The starting design was a nanobody that lay across a helix and the neighbouring loops of an Orc1-like AAA ATPase domain-containing protein from Planosporangium, possibly just one domain of it. All structures and binding outcomes here were computed, and none was tested experimentally.

Target: MLIVTDCDETVPVTEHLPGATSPDVYHDRWLDGRRQRLYTAREWLLAGGCALLYGPVGVGKSAALDMVTATAIQSRVLRWAPTVRDADRRFAFLVGLLGAVSPAELDAVTGPRRQVLAAAARGELALVAPDAVRLSVLSLFRALARSRPLLVVVDDLQWVDEASADVLRFVSSRVDDVPVQVAAAELVEPEGLPRRRALCPSPLLVVRLEPVGPTTA

Starting nanobody, numbered sequentially rather than by an antibody scheme: QVQLVESGGGLVQAGGSLRLSCAASGRNSSIVMAGWFRQAPGKEREFVAVVFNYEGNTDYAHSVKGRFTISRDNAKNTVYLQMNSLKPEDTAVYYCAVLALANRRGVYEYWGQGTQVTVSS

Here is the predicted structure of the unmutated complex.
Amino acid sequence: MLIVTDCDETVPVTEHLPGATSPDVYHDRWLDGRRQRLYTAREWLLAGGCALLYGPVGVGKSAALDMVTATAIQSRVLRWAPTVRDADRRFAFLVGLLGAVSPAELDAVTGPRRQVLAAAARGELALVAPDAVRLSVLSLFRALARSRPLLVVVDDLQWVDEASADVLRFVSSRVDDVPVQVAAAELVEPEGLPRRRALCPSPLLVVRLEPVGPTTA
Amino acid sequence: QVQLVESGGGLVQAGGSLRLSCAASGRNSSIVMAGWFRQAPGKEREFVAVVFNYEGNTDYAHSVKGRFTISRDNAKNTVYLQMNSLKPEDTAVYYCAVLALANRRGVYEYWGQGTQVTVSS
């Protein structure tokens, strides 16, 4: 199992044992491995980090994402789960995600960027220049994070359409100075690695979920 | 970095009690969980008990449940293991361990040096 703690980098967990002269690989020895990994991810989010849970079909990624994010009661939460049909629809993820943003929250963004975000609320982003969408979403996330941490929760990260993914990537690299966090789940092939870590801000904890039952489960 | 120092071990008669302490020191780190492990001669190190930082939930190995109680004192940055109804089978070196988020750079396992517990009949 691989845990990545800083932007697209892999950092092994270091074990300091009596007499040890080099780092050792992180082990699931405290509890069953699933509980240990999920409690770690939850504490990581509480400390201000981001988390990406990944695994094949049937490992309970949605339930794990719910468990990990359950303690974010003091955060402003934006949550969306794109479907496979959304993956080919320009900005479908952002339109869905931003549907929960209230008019009062939009008022915290001024000027032309507010008009772009209002267009998102109407489902009309397809005609807006991508640069305007990027800057407007960045402004919104910064505004939402001013009074309390913003947590964006994305189930099925693999189905985020490419236009929205570009925006998330842009925003995620530009929020290291504000409490904007992402917790996400990504479907991969068996033995596969996640492909969408760059959509999440750093520091990012990447957590593999393993099948919990027989091979058909 | 986190440094862990166990104390409280010793010789005790079967049926007796001991209280182990684990003092954590070093730079401020976010501790995810803290716990105790033990290793008897010729055996592999085994899990004994764990306490989680945020919720304070605990869990125990089956062999010690009902007899041992883990607790923590956040003001003293110390984890305790109260061991009651001790049996000769509990004889081992007991190690304190923590899983910590060091400076938002990674997840680290830290171990103490161990303290000997000997239970005589």

Binder M33, F37, F47, V50 and A97 gathered around the target's loop residue W30, while binder E109 hydrogen-bonded to it and formed a salt bridge with target R29. Along the target helix, binder D59 paired with R35, F52 rested on Y39, the Y54 backbone hydrogen-bonded to E43, and L101 lay against E43 and W44.

The first variant, F52→Y/G106→K, raised predicted affinity and became the working design. In CDR2, the ring at 52 had touched target L31 and Y39; as tyrosine it lay against Y39 and E43, and in the shifted pose the binder's N53 backbone also hydrogen-bonded to E43. K106 in CDR3 found no steady partner, so the tyrosine was the likelier contributor, though it was not tested alone.

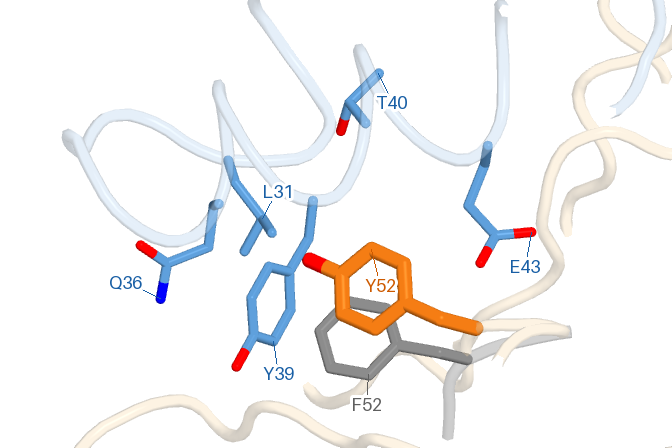
F52→Y near target L31, Y39 and E43, with the old side chain gray, the new one orange and target residues blue. The close-ups each come from a single predicted structure, whose polar contacts are dashed; the description keeps to bonds found in a majority of the models.

With Y52→D/Y110→F, predicted affinity fell sharply and no reliable pose emerged. Aspartate replaced the ring on target Y39 with a negative charge that would sit near E43, probably an unfavorable exchange. Y110 in CDR3 had touched target T14.

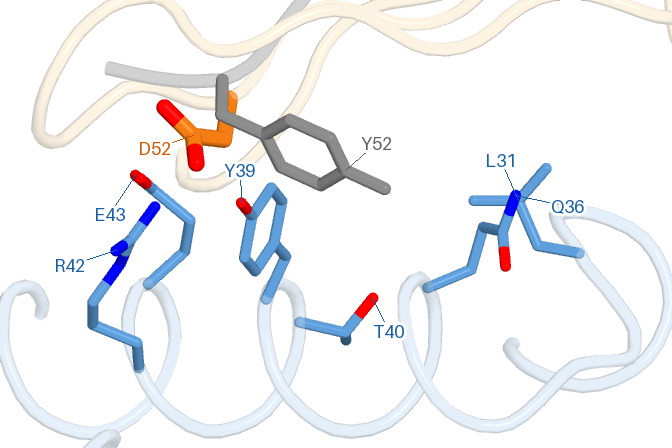
Y52→D laid onto the earlier pose, near target Y39, R42 and E43.

S30→V/G35→P/Y52→K/Y110→F also brought a steep predicted fall, with no dependable placement. S30 and G35 in CDR1 had only grazed target A47 and W30, respectively. Lysine might have complemented target E43, but it removed the ring, and proline may have distorted the binder strand near target W30.

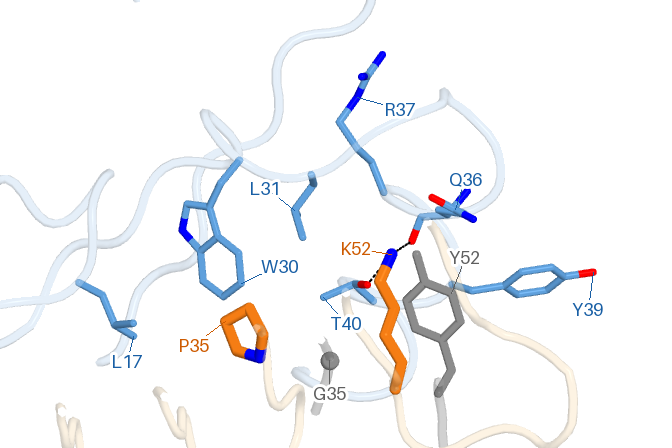
Y52→K and G35→P near target W30, L31 and Y39.

Predicted affinity dropped heavily for S30→V/Y54→G, which could not be docked with confidence. Y54 in CDR2 had covered target R42, L46 and T71. Glycine could in principle keep the backbone bond to target E43, but it offered no packing surface and may have loosened the loop.

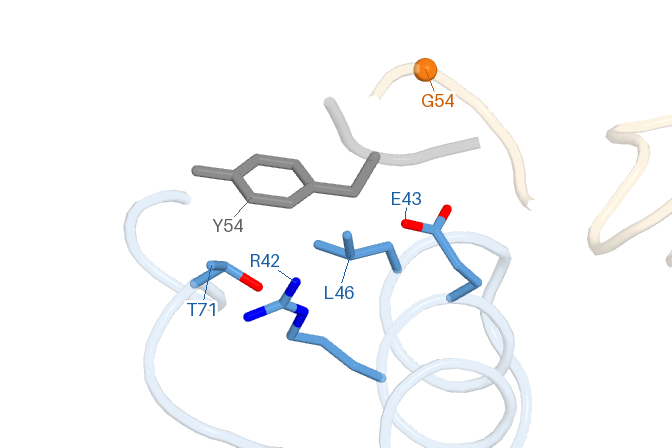
Y54→G beside target R42, E43, L46 and T71.

S30→P/Y108→D left predicted affinity about level, and the working design stayed. Proline settled against target A47, while D108 in CDR3 lost the tyrosine's faint touch on T10. Binder Y52 gained a hydrogen bond to the target Q36 backbone and packing on T40, perhaps offset by CDR2 losing contacts with R42 and T71.

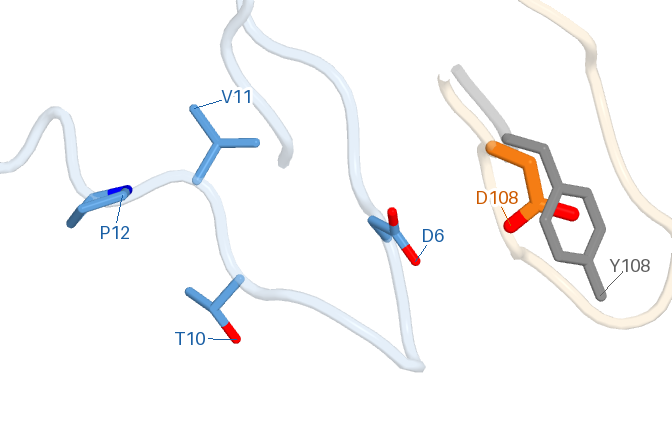
Y108→D near target T10, V11 and P12.

For N53→K/N57→L, predicted affinity fell a long way and the pose became uncertain. In CDR2, N53 had bonded through its backbone to target E43, and N57 had packed on Y39 and hydrogen-bonded to R42. Other variants tolerated losing that R42 bond, so the lysine, perhaps by disturbing the turn, was the stronger suspect.

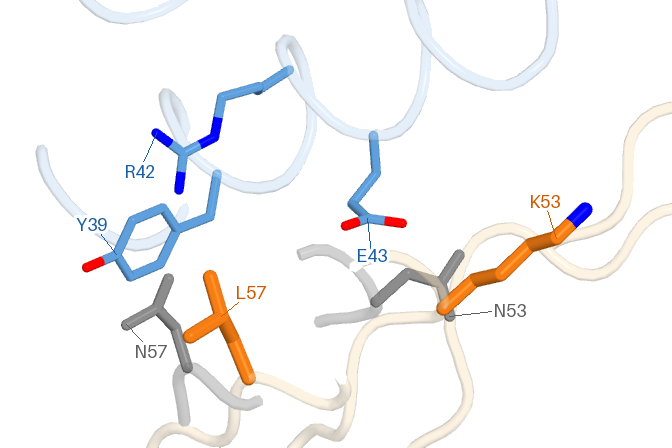
N57→L and N53→K near target Y39, R42 and E43.

Y52→L/T58→A produced a large predicted fall and no convincing complex. Leucine kept a hydrophobic group at 52, but probably could not reproduce the flat ring against target Y39 and E43. T58 in CDR2 had held target R35 through its backbone, which alanine need not have prevented.

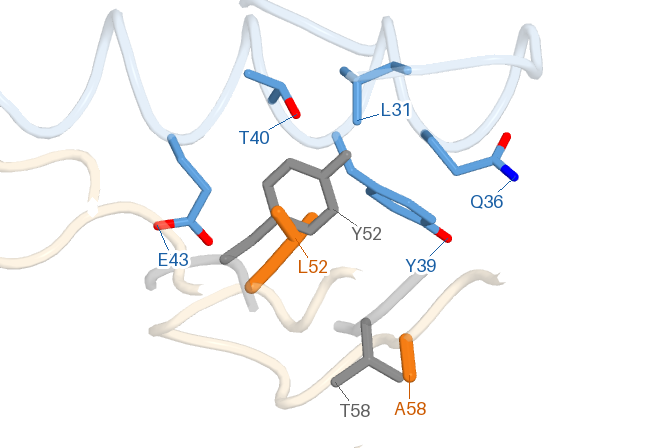
Y52→L and T58→A, with target Q36, Y39 and E43.

Under Y54→N/L101→K, predicted affinity plunged and the binder found no settled position. Asparagine shrank the surface available to target L46, and lysine brought charge to where the CDR3 leucine had packed on target W44, A47 and P203. Either could have been responsible.

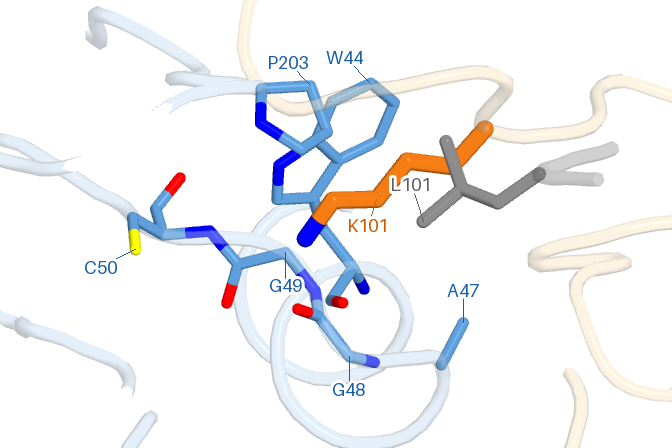
L101→K laid onto the earlier pose, among target W44, A47 and P203.

G35→D/L101→D likewise lowered predicted affinity greatly, leaving no trustworthy pose. One carboxylate would have faced that same nonpolar patch and the other would have sat near target W30. Stripping water from such charges is costly without a partner to compensate.

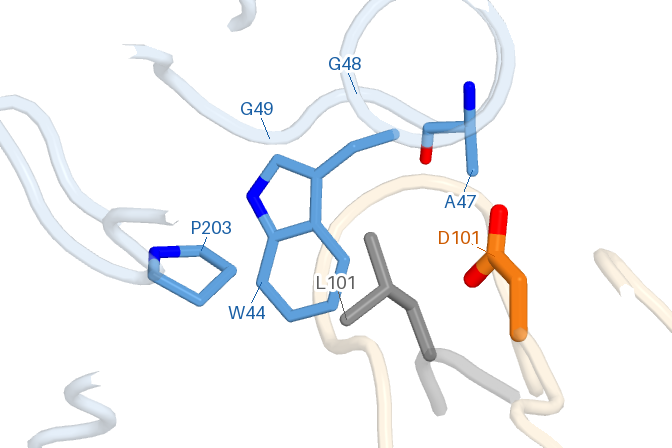
L101→D facing target W44, A47 and P203.

R104→Y/Y110→D lowered predicted affinity, although a pose survived. In CDR3, Y104 packed on target D177, where arginine had only brushed G48, P179 and P203. D110 gave up target T14 and binder W111 left target L17, losses that may have outweighed the new contact.

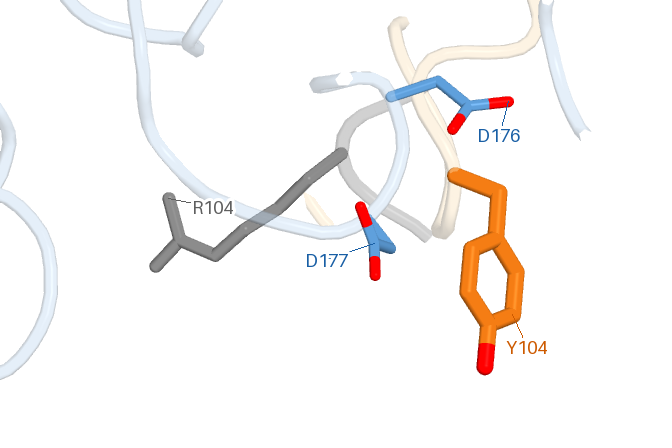
R104→Y near target D176 and D177, with the old binder laid onto the new pose.

Predicted affinity also declined with Y52→Q/Y110→F. Glutamine still reached target Y39 and E43, whereas F110 merely skimmed V13. Since Y110→F had also accompanied Y52→D, the comparison showed that the modelled interface tolerated glutamine at 52 much better than aspartate, plausibly because it was longer and uncharged.

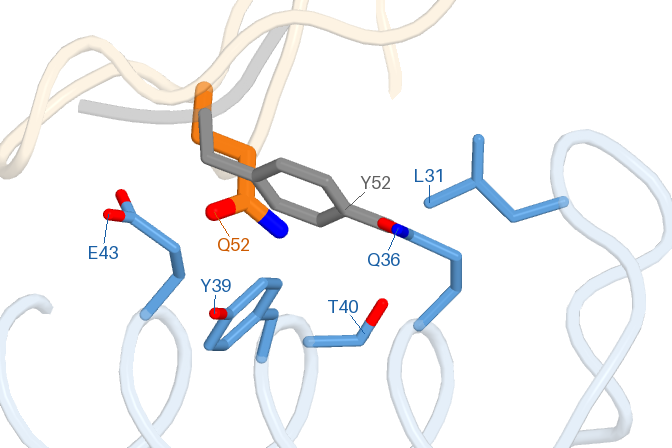
Y52→Q against target Y39, T40 and E43.

T58→S/L99→Y was another fall in predicted affinity. Serine lost the backbone bond to target R35. In CDR3, L99 had bridged target W30 and W44, but tyrosine touched Y26 and W30 and let go of W44, suggesting that the larger ring fitted this space less well.

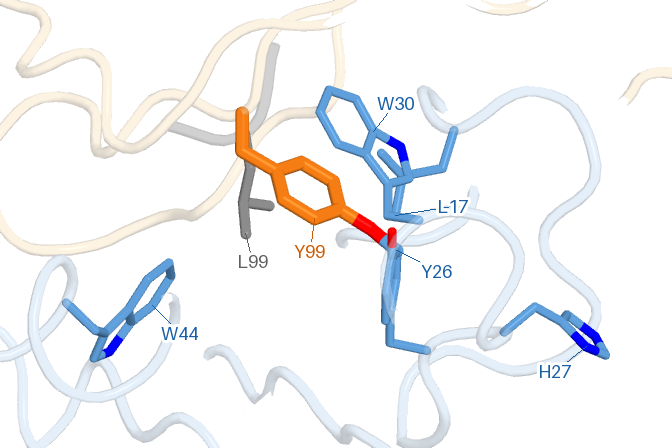
L99→Y among target Y26, W30 and W44.

V32→N/R105→F sent predicted affinity far down, without a credible pose. It put a polar amide where the CDR1 valine had packed on target E43 and W44, and removed the CDR3 arginine's salt bridge to target D176. Both losses could have mattered.

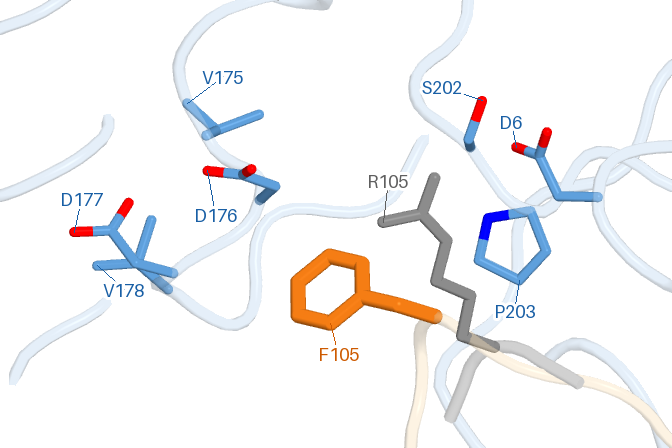
R105→F near target D176, D177 and P203.

A severe predicted fall followed Y54→N/A97→L/R105→S/V107→L, again with no reliable docking. Besides removing the ring at 54 and the charge facing target D176, it enlarged the CDR3 side chains lying against target W30 and W44. Crowding was plausible, but the effects could not be separated.

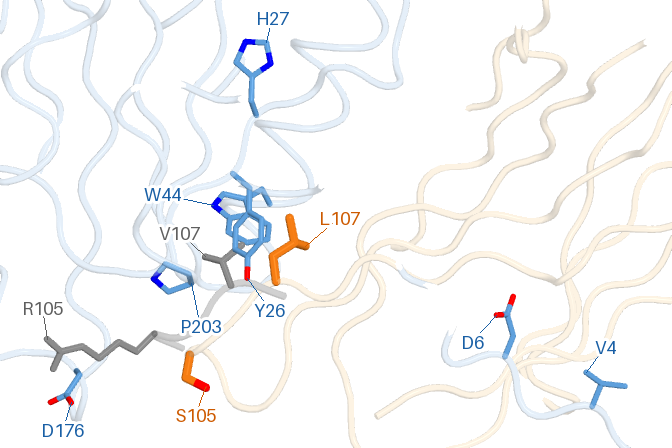
V107→L and R105→S near target W44, D176 and P203.

T58→G/K106→N made little difference to predicted affinity and was not kept. Neither residue at 106 had a steady partner. Glycine lost the bond to target R35, while binder E55 gained a salt bridge to target R42 and a backbone bond to E43, possibly in compensation. The R35 bond therefore seemed dispensable.

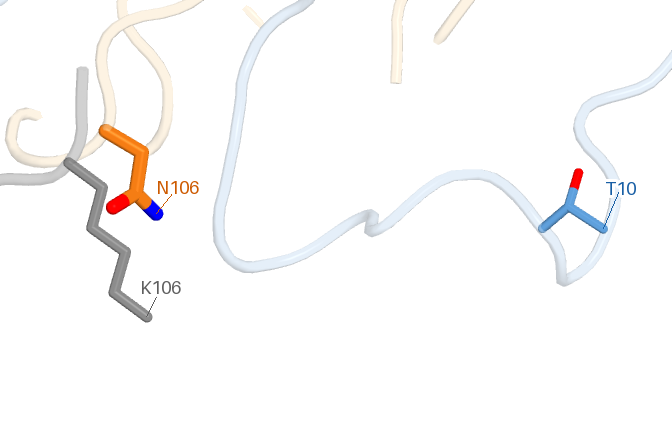
K106→N, with target T10.

With S30→N/Y108→G, predicted affinity rose greatly, giving a new working design. Where serine had barely reached target A47, asparagine packed on it and hydrogen-bonded to its backbone. G108 made no steady contact. Binder F47 returned to target W30, and Y52 engaged the Q36 backbone and T40. Those Y52 contacts had also appeared with S30→P/Y108→D to no net benefit, so the N30 bond, the restored W30 packing or a more flexible CDR3 better explained the gain.

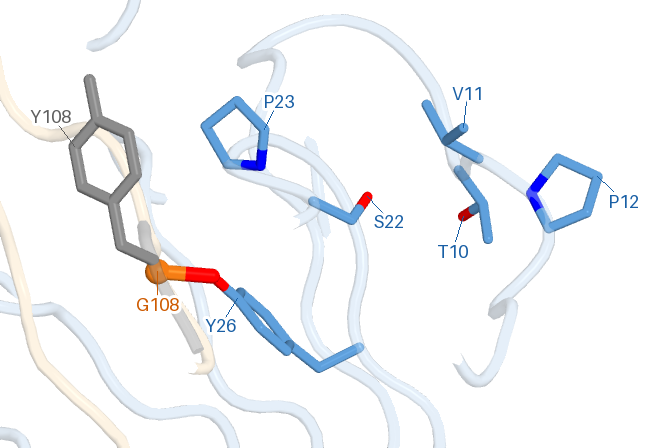
Y108→G near target T10, P23 and Y26.

On that background, E55→S/N57→I/L101→I/V107→A raised predicted affinity further and was kept. E55 in CDR2 had paired with target R42 but sat close to the like charge of E43. Serine removed that likely repulsion, kept the backbone bond and added another hydrogen bond to E43. I57 still packed on target Y39, I101 on W44, A47 and P203, and the smaller A107 on W44 and P203. The serine offered the clearest rationale, though no mutation was isolated.

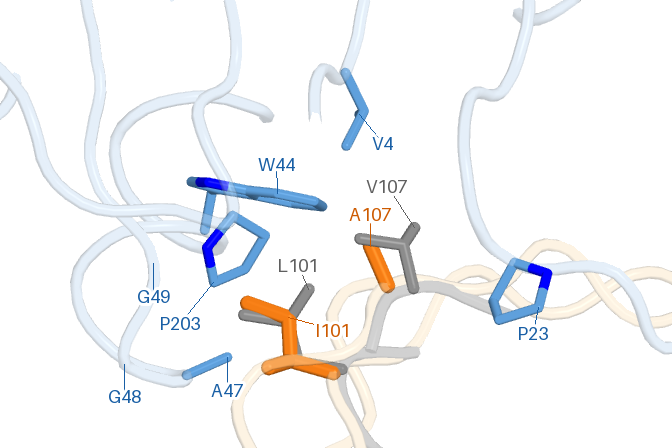
V107→A and L101→I against target W44, A47 and P203.

This was the best design overall, with a confidently modelled interface and predicted affinity far above the start. It carried S30→N/F52→Y/E55→S/N57→I/L101→I/G106→K/V107→A/Y108→G.

Final nanobody: QVQLVESGGGLVQAGGSLRLSCAASGRNSNIVMAGWFRQAPGKEREFVAVVYNYSGITDYAHSVKGRFTISRDNAKNTVYLQMNSLKPEDTAVYYCAVLAIANRRKAGEYWGQGTQVTVSS

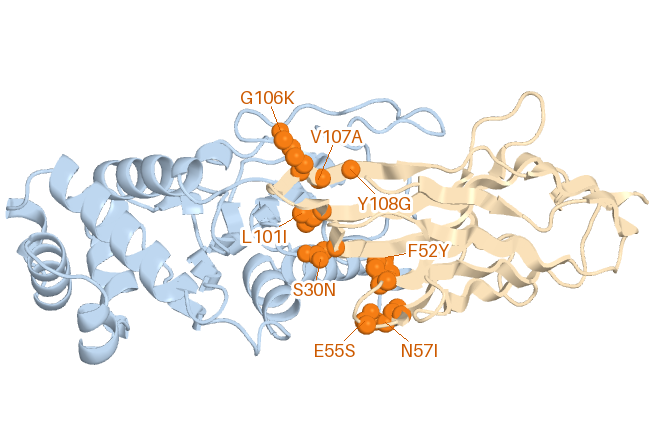
The final complex, with the target pale blue, the binder pale orange and side chains differing from the start as orange spheres.

Taken together, the predictions favored a binder that covered both target tryptophans and hydrogen-bonded along the helix. Around target W30, they retained nonpolar binder M33, F37, F47, V50 and A97, with E109 pairing with target R29. Against target W44 and the nearby A47 and P203, they favored modest aliphatic side chains at binder 32, 99, 101 and 107. The helix was best served by tyrosines at binder 52 and 54, a small neutral hydrogen-bonding residue at 55 facing target E43, and asparagine at 30 reaching the A47 backbone. Binder D59 beside target R35 and R105 beside D176 were also retained.

Because mutations came in groups, the warnings were inferences. The predictions argued against losing the rings at binder 52 or 54, placing acids beside target E43, introducing charge at binder 101, putting proline or aspartate at 35, and adding bulk at 97, 99 or 107.